# Fitting an antibody to the surface of SdhE

A leucine at the start of a helix, touched by both antibody chains, marks this site on the bacterial FAD assembly factor SdhE. The binder is an antibody Fv, a pair of heavy-chain and light-chain variable domains. All structures and outcomes described here are computed predictions, and none has been checked by experiment.

Target sequence: MEHDLIVNHLTKLHWACRRGMLELDVLLGNFLKEAYPGLPVEEKKIFVELLECADTDLFAWLLGQEKPAEGKFAKITEAIRCHAQSRVQL

Starting design: VH: EVQLVESGGGLVQPGGSLRLSCAASGFTLSSYRIHWVRQAPGKGLEWVASIYVDLGIISYADSVKGRFTISADTSKNTAYLQMNSLRAEDTAVYYCARLTLILAGSGGFSLTLVYWGQGTLVTVSS VL: DIQMTQSPSSLSASVGDRVTITCRASQSIYNVLAWYQQKPGKAPKLLIYSASYLQSGVPSRFSGSRSGTDFTLTISSLQPEDFATYYCQQGFITPLTFGQGTKVEIK

Co-folded model of the target and the binder:
Amino acid sequence: MEHDLIVNHLTKLHWACRRGMLELDVLLGNFLKEAYPGLPVEEKKIFVELLECADTDLFAWLLGQEKPAEGKFAKITEAIRCHAQSRVQL
Amino acid sequence: EVQLVESGGGLVQPGGSLRLSCAASGFTLSSYRIHWVRQAPGKGLEWVASIYVDLGIISYADSVKGRFTISADTSKNTAYLQMNSLRAEDTAVYYCARLTLILAGSGGFSLTLVYWGQGTLVTVSS
Amino acid sequence: DIQMTQSPSSLSASVGDRVTITCRASQSIYNVLAWYQQKPGKAPKLLIYSASYLQSGVPSRFSGSRSGTDFTLTISSLQPEDFATYYCQQGFITPLTFGQGTKVEIK
């Protein structure tokens, strides 16, 4: 995908966040709606790249406790996880 | 306090229609994924449909596709299940439930059906 | 679709017994498995989520475990209020699917 064109194309981003996994759809969708607009352009591009990763990797990084092998994803996956904590019910 | 209250159940003939309501209080319905789950008398639980208004996500079980429509009215904080072309096998108690994010250990997350309504009975019979 | 095979369909037990109920998923669901308790005329009540975590307000005699695609609910010492039907449920992908249930009856 051409990352620069997608960064501002919310319809395509909403579609890319729909993975068919219940937990991923919610975490990615909430982040896209609530936190993504406030990201620097450089982080927006990294988020778009993150959406190209395999669902099993995303599940492990976002829902599980594995860290991304590629260091460029460390910051964005932590941002998504921190955002998710704001919605946690105790 | 989080509450879900179903209504609109009743007796209907095969081929008929009913609309179920799931009135939410204590939270903004559009910000959560709302599920309909049914239970035929003496039987187990079967997922029917879900909607997440703010994310634009709607899903249906194959058994109800084309016959049932899930929707919401955010101004009334209420989800709906429009049931058309009803069949005897649609007879069940219909529950609505809210998918809720909770912590799973140190740093993990789970999305689970934590809050359920009391259910509303739909009987499809001649 | 993911099938959840739950066993046994029913069991009889006495107060104080250790009770074990199992579910097997037809494919990997990771740990995305919940256990519910349901009493007649009531909605299901969440007991265990993510295979092994105890929901708030649920007694510690309930526990859950996972081995691959096999999941187990254990009641360490059955109490009178535990006579109910128990369901497992995978929450990994839609359609969400439940086991057929296990009715726990007084002996």
């Amino acid at each position: 995908m051409e990352h620069d064109l997608i960064v501002n194309h919310l319809t395509k981003l909403h579609w890319a966040c729909r993975r068919g996994m219940l937990e991923l759809d919610v975490l990615l969708g909430n982040f896209l709606k609530e936190a993504y607009p406030g990201l620097p352009v450089e982080e927006k591009k990294i988020f778009v790249e993150l959406l190209e990763c395999a669902d099993t990797d995303l599940f492990a990084w976002l829902l599980g406790q594995e860290k991304p092998a590629e260091g460029k994803f460390a910051k964005i996956t932590e941002a998504i996880r921190c955002h998710a904590q704001s919605r946690v019910q105790l | 306090e989080v509450q879900l209250v179903e209504s609109g159940g009743g007796l209907v003939q095969p081929g008929g229609s009913l609309r179920l309501s799931c009135a939410a209080s204590g939270f903004t319905l559009s910000s959560y994924r709302i599920h309909w789950v049914r239970q035929a008398p003496g039987k187990g639980l079967e997922w029917v449909a879900s909607i997440y208004v703010d994310l634009g996500i709607i899903s249906y079980a194959d058994s109800v596709k084309g016959r049932f429509t899930i929707s919401a009215d955010t101004s009334k904080n209420t989800a709906y299940l429009q049931m058309n072309s009803l069949r005897a096998e649609d007879t069940a108690v219909y529950y609505c439930a809210r998918l809720t994010l909770i912590l799973a250990g140190s740093g993990g997350f789970s999305l689970t059906l934590v809050y359920w309504g009391q259910g509303t009975l739909v009987t499809v019979s001649s | 679709d993911i099938q959840m095979t739950q066993s046994p369909s029913s069991l009889s037990a006495s107060v104080g017994d250790r009770v074990t109920i199992t579910c097997r998923a037809s494919q990997s669901i990771y740990n995305v498995l919940a256990w519910y308790q349901q009493k007649p005329g009531k909605a299901p009540k969440l007991l265990i989520y993510s295979a092994s975590y105890l929901q708030s307000g649920v007694p510690s005699r309930f526990s859950g475990s996972r081995s691959g695609t096999d999941f187990t609910l254990t009641i360490s010492s059955l109490q009178p209020e535990d006579f109910a039907t128990y369901y497992c449920q995978q929450g990994f992908i839609t359609p969400l699917t439940f086991g057929q249930g296990t009715k726990v009856e007084i002996k």

Numbering runs sequentially along each chain and follows no antibody scheme. The leucine is target Leu22, which initially meets heavy-chain Arg33 and Leu99 and the backbone of light-chain Phe92. The long CDR-H3 loop also reaches the target's C-terminal stretch, from Arg81 to Gln89. Each candidate is made from, and compared with, the best design so far, called the incumbent.

## 1. Heavy-chain Ser31Tyr + Ser106Asp + light-chain Phe92Pro

What happens when three loops change at once? The modelled interaction gets much weaker, and the candidate has no reliable pose. In the incumbent, the two serine backbones hydrogen-bond to target Arg87 and Gln65 respectively. Light-chain Phe92 rests against target Met21 and forms a backbone hydrogen bond with Leu22. Proline lacks both the aromatic ring and a backbone NH, making it a plausible culprit, although its effect is not isolated.

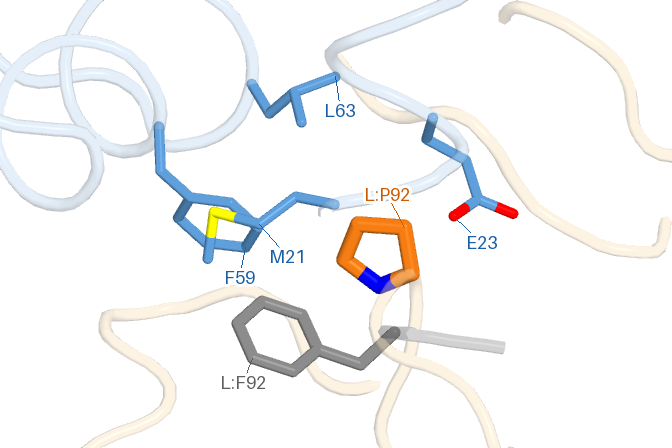
Light-chain Phe92Pro, with the old side chain gray, the new one orange, and target Met21, Glu23, Phe59 and Leu63 blue. The close-ups each come from a single predicted structure, whose polar contacts are dashed; a bond that most other predictions lack is treated as absent in the text.

## 2. Heavy-chain Asp54Ser + Leu55Phe + Leu111Met

How does this combination in CDR-H2 and CDR-H3 fare? It is predicted to be very harmful. Beforehand, heavy-chain Asp54 lies against target Lys33, Leu55 against target Gly29, and Leu111 against target Glu23 and Val26. Reshaping all three may spoil the fit along this helical surface, but the new complex is too uncertain to show how.

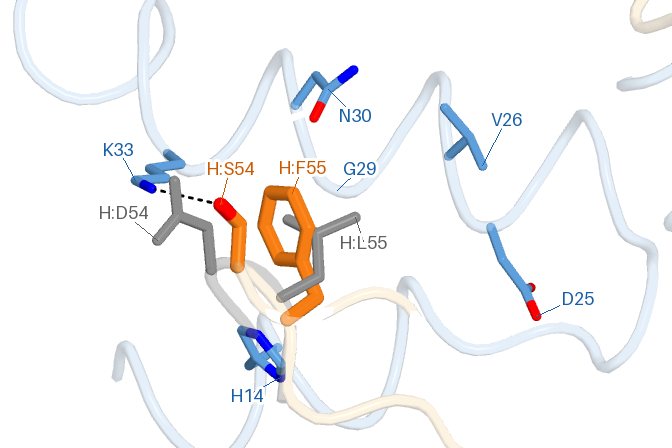
Heavy-chain Asp54Ser + Leu55Phe near target Val26, Gly29, Asn30 and Lys33.

## 3. Heavy-chain Leu103Arg

What does arginine do in place of this CDR-H3 leucine? On its own, it makes the modelled interaction much weaker. The leucine makes a hydrophobic contact with target Val88, whereas the candidate cannot be placed with confidence. A long, charged side chain is probably a poor partner for that small nonpolar group.

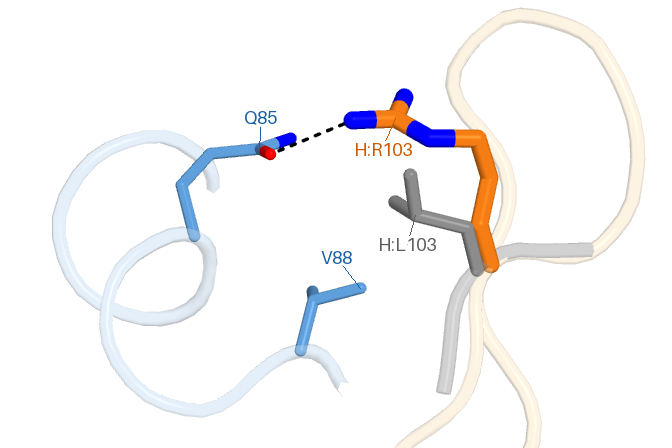
Heavy-chain Leu103Arg beside target Gln85 and Val88.

## 4. Heavy-chain Leu55Asn + Gly108Phe

What comes of an amide in CDR-H2 and a ring in CDR-H3? The pair is predicted to be very harmful, and no dependable pose emerges. It replaces the leucine covering target Gly29 and a glycine that only grazes target Leu63, Gln65 and Arg81. Lost hydrophobic contact, crowding or a distorted loop could each be responsible.

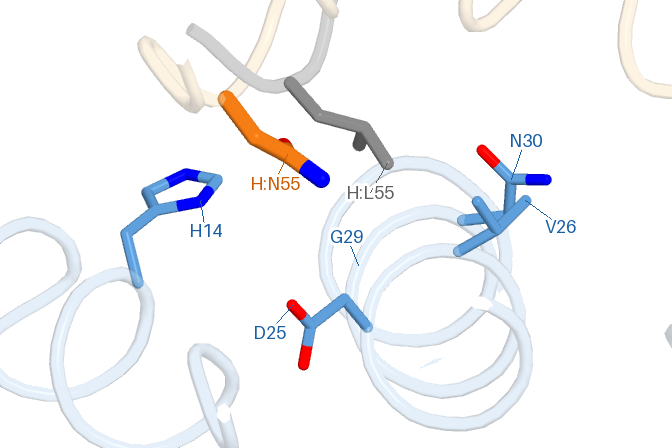
Heavy-chain Leu55Asn near target Asp25, Val26, Gly29 and Asn30.

## 5. Heavy-chain Tyr52Met + light-chain Phe92Tyr

How does the design respond when two aromatic residues change? The modelled interaction weakens sharply. Heavy-chain Tyr52 in CDR-H2 sits on target Val26 and hydrogen-bonds to Asn30, a dual role methionine is ill equipped to fill. The light-chain substitution adds a hydroxyl to the ring that meets target Met21. Without a trustworthy new structure, blame cannot be divided.

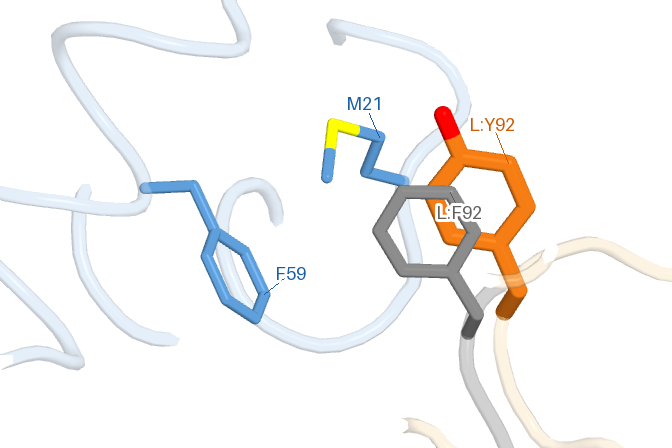
Light-chain Phe92Tyr with target Met21 and Phe59.

## 6. Heavy-chain Phe109Trp + light-chain Tyr30Phe

What if aromatics are exchanged for other aromatics? These exchanges are predicted to be very harmful, leaving the pose unresolved. Heavy-chain Phe109 in CDR-H3 nestles among target Arg81, Ala84, Gln85 and Val88, where tryptophan may be the wrong shape. Light-chain Tyr30 in CDR-L1 contacts target Phe59, and its replacement could also contribute.

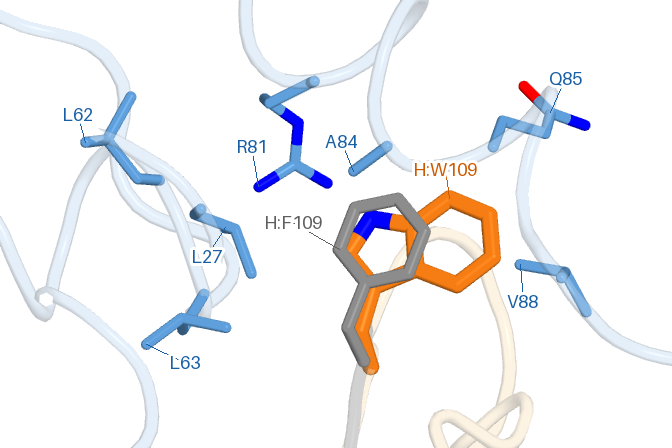
Heavy-chain Phe109Trp among target Leu63, Arg81, Ala84, Gln85 and Val88.

## 7. Heavy-chain Ile58Val + light-chain Val32Ile

Does one carbon removed here and one added there matter? The modelled interaction becomes far weaker, with no convincing pose. Heavy-chain Ile58 has no lasting target contact, while light-chain Val32 in CDR-L1 fits against target Glu23 and Phe59. Crowding at the latter position is a reasonable guess, though an indirect effect on CDR-H2 remains possible.

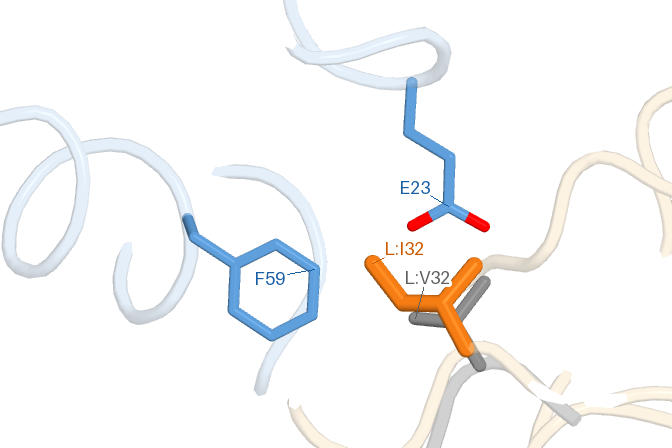
Light-chain Val32Ile next to target Glu23 and Phe59.

## 8. Heavy-chain Phe109Leu + light-chain Gly91Arg

What follows from shrinking a CDR-H3 residue and enlarging one in CDR-L3? Together they are predicted to be very harmful, and the complex is no longer well defined. Leucine offers less surface than the ring that meets target Ala84 and Val88. Arginine adds bulk and charge where glycine just brushes target Leu22. Either could explain the loss.

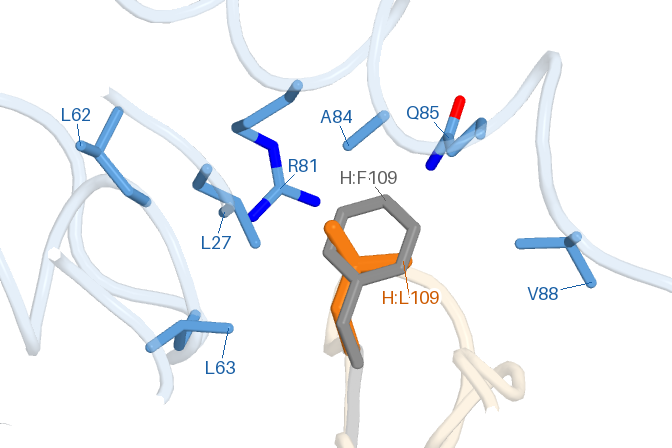
Heavy-chain Phe109Leu among target Leu63, Arg81, Ala84, Gln85 and Val88.

## 9. Heavy-chain Ser110Ala

What is the effect of removing this CDR-H3 hydroxyl? It is predicted to be harmless, with the interaction about unchanged. Serine and alanine both make only glancing contact with target Glu23, suggesting that the serine hydroxyl contributes little. The starting design remains the incumbent.

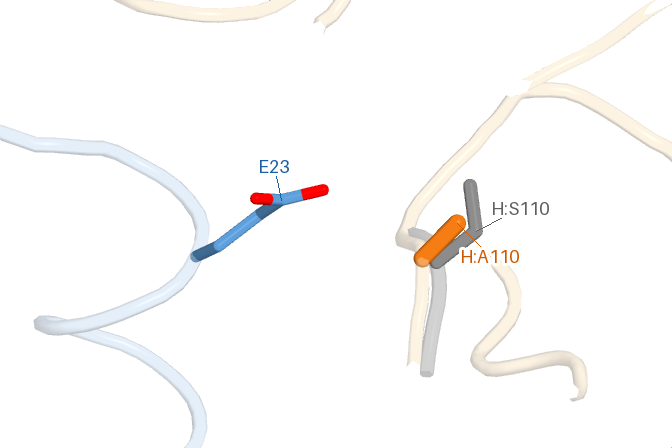
Heavy-chain Ser110Ala beside target Glu23.

## 10. Heavy-chain Gly107Thr + Leu111Tyr + light-chain Tyr30Gly

How do two larger residues and one smaller residue work together? The modelled interaction gets much weaker, and the new contacts cannot be established. In the incumbent, the heavy-chain Gly107 backbone hydrogen-bonds to target Arg81. Heavy-chain Leu111 lies against target Glu23 and Val26, and its backbone hydrogen-bonds to the former. Tyrosine might overfill that space, while light-chain Gly30 has no side chain to offer target Phe59.

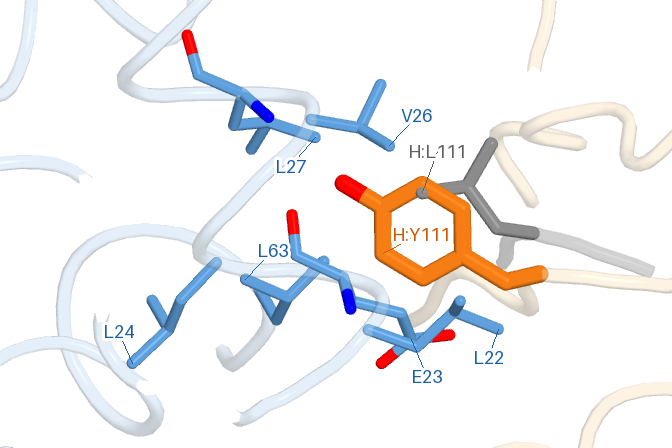
Heavy-chain Leu111Tyr, laid onto the earlier design's pose, near target Leu22, Glu23, Val26, Leu27 and Leu63.

## 11. Heavy-chain Gly107Ser + light-chain Tyr30Asn

What do small polar residues do at these positions? The modelled interaction gets stronger, and this candidate becomes the incumbent. Heavy-chain Ser107 keeps the backbone hydrogen bond to target Arg81, and light-chain Asn30 still contacts target Phe59, so that contact does not require a ring. Heavy-chain Phe109 also gains contact with target Leu63. A small adjustment of CDR-H3 may explain the benefit, but neither substitution can be credited alone.

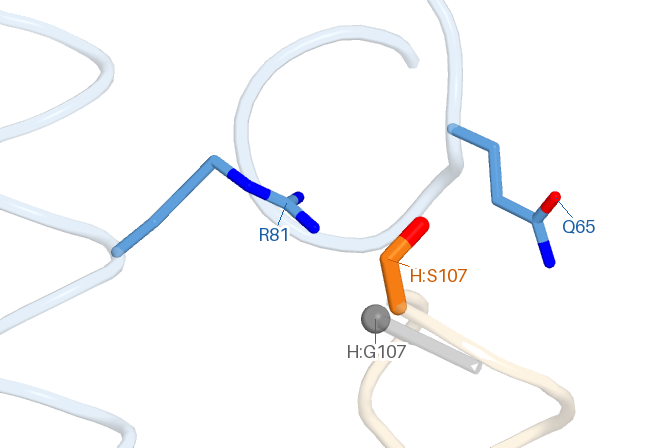
Heavy-chain Gly107Ser with target Gln65 and Arg81.

## 12. Heavy-chain Leu103Thr + light-chain Thr94Tyr

How does the new incumbent take these CDR-H3 and CDR-L3 substitutions? They are predicted to be very harmful, yielding no reliable pose. Threonine, like arginine earlier, puts a more polar residue where leucine meets target Val88. However, light-chain Thr94 skims target Gly20, and a bulky tyrosine there could be disruptive too.

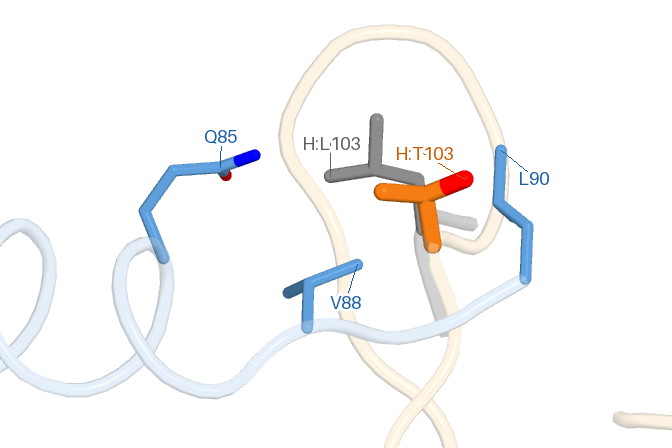
Heavy-chain Leu103Thr near target Gln85, Val88 and Leu90.

## 13. Light-chain Ile93Gln

What changes when glutamine occupies this CDR-L3 position? The modelled interaction gets weaker, so isoleucine stays. Isoleucine presses against target Met21, whereas glutamine loses that contact and merely brushes Gly20. The methionine appears to prefer a hydrophobic neighbor.

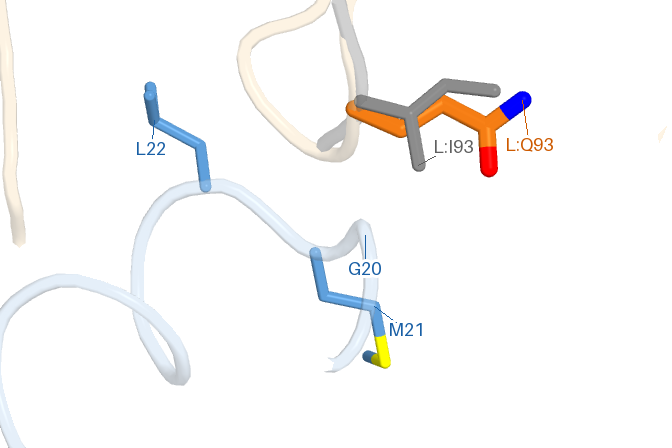
Light-chain Ile93Gln beside target Gly20, Met21 and Leu22.

## 14. Heavy-chain Arg33His

How does histidine compare with arginine in CDR-H1? It is predicted to be helpful and is carried forward. Arginine lies against target Leu22, while histidine touches Leu22 and Val26 only lightly, so the contacts alone do not explain the gain. Removing a positive charge from beside two hydrophobic residues may be what matters.

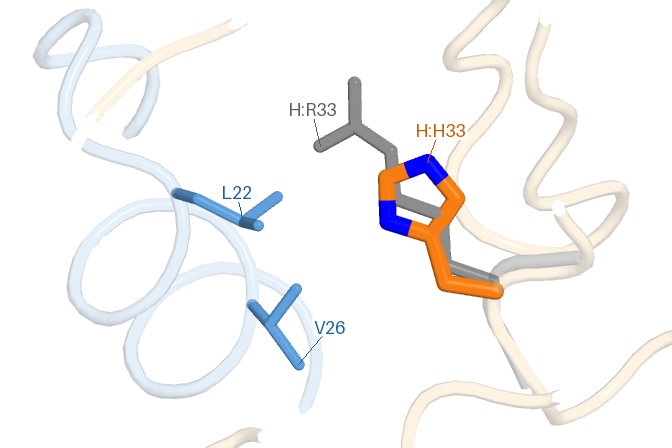
Heavy-chain Arg33His with target Leu22 and Val26.

## 15. Heavy-chain His33Tyr + Ile102Leu + Ser110Thr

What does a larger CDR-H1 ring do alongside two CDR-H3 changes? The modelled interaction gets stronger, and all three enter the incumbent. Each position previously made only marginal contact. Now Tyr33 covers target Leu22 and Val26, Leu102 rests on target Gln89, and Thr110 hydrogen-bonds to target Glu23. An uncharged ring plausibly suits the hydrophobic patch, as a hydroxyl suits the carboxylate, though their separate contributions are unknown.

Elsewhere, heavy-chain Leu111 gains contact with target Leu22, and light-chain Phe92 and Ile93 with target Phe59 and Met21 respectively. In exchange, heavy-chain Tyr32 loses a hydrogen bond to target Gln89, and heavy-chain Leu55 and Phe109 lose their respective contacts with target Lys33 and Gln85.

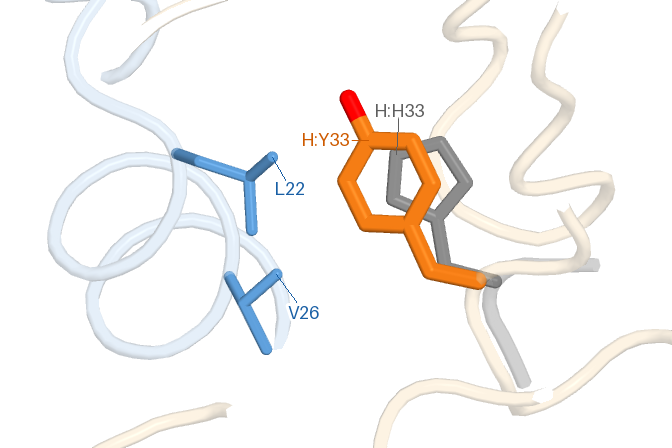
Heavy-chain His33Tyr with target Leu22 and Val26.

## 16. Heavy-chain Tyr33Glu + Leu102Phe

What happens with an acid in CDR-H1 and another ring in CDR-H3? The modelled interaction gets much weaker, and the incumbent stands. Glutamate scarcely reaches target Leu22 and Val26, which tyrosine covers, while phenylalanine keeps the contact with target Gln89. Heavy-chain Ile57 and Leu111 lose contact with target Arg18 and Leu22 respectively. New contacts from heavy-chain Phe109 to target Leu63 and heavy-chain Tyr115 to target Gln89 do not compensate. Charge beside the hydrophobic patch is the likelier cause, consistent with the benefit of replacing arginine there, but it is not isolated.

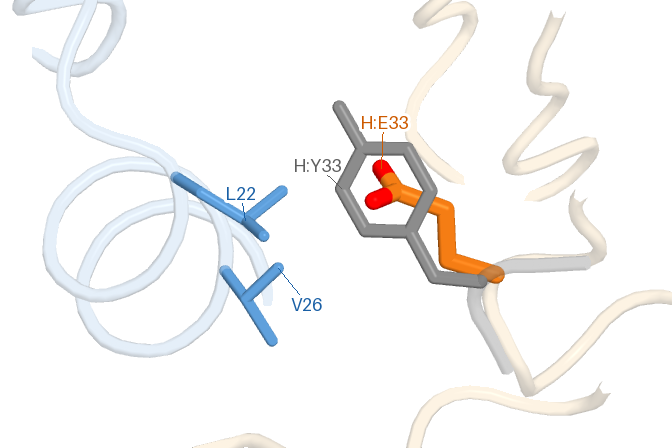
Heavy-chain Tyr33Glu with target Leu22 and Val26.

## What SdhE wants from a binder

Candidate 15 is the best overall, with a modelled interaction far stronger than that of the starting design. It carries heavy-chain Arg33Tyr + Ile102Leu + Gly107Ser + Ser110Thr + light-chain Tyr30Asn.

Final design: VH: EVQLVESGGGLVQPGGSLRLSCAASGFTLSSYYIHWVRQAPGKGLEWVASIYVDLGIISYADSVKGRFTISADTSKNTAYLQMNSLRAEDTAVYYCARLTLLLAGSSGFTLTLVYWGQGTLVTVSS VL: DIQMTQSPSSLSASVGDRVTITCRASQSINNVLAWYQQKPGKAPKLLIYSASYLQSGVPSRFSGSRSGTDFTLTISSLQPEDFATYYCQQGFITPLTFGQGTKVEIK

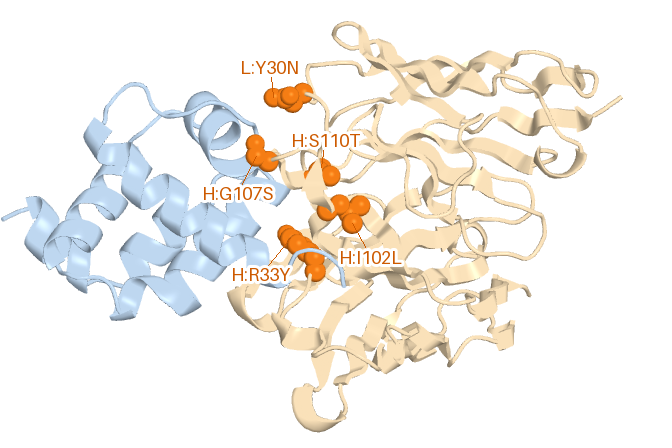
The whole final complex, with the target pale blue, the binder pale orange, and side chains that differ from the start as orange spheres.

The predictions favor uncharged, largely hydrophobic cover for target Met21, Leu22 and Val26. This comes from aromatic heavy-chain Tyr33 and Tyr52, aliphatic heavy-chain Leu99 and Leu111, and light-chain Phe92 and Ile93. A second patch around target Ala84 and Val88 takes heavy-chain Leu101, Leu103 and Phe109, while compact light-chain Asn30 and Val32 meet target Phe59.

The favored design surrounds these patches with hydrogen bonds. Heavy-chain Thr110 engages target Glu23, and heavy-chain Tyr52 engages target Asn30 and Arg87. The backbones of heavy-chain Ser31, Leu101 and Ser107 pair with target Arg87, Gln89 and Arg81 respectively.

The predictions argue most directly against charge at heavy-chain positions 33 and 103, and against a polar replacement for light-chain Ile93. They also suggest caution at heavy-chain 52, 55, 109 and 111 and light-chain 32 and 92, although substitutions there appear only in combination with others.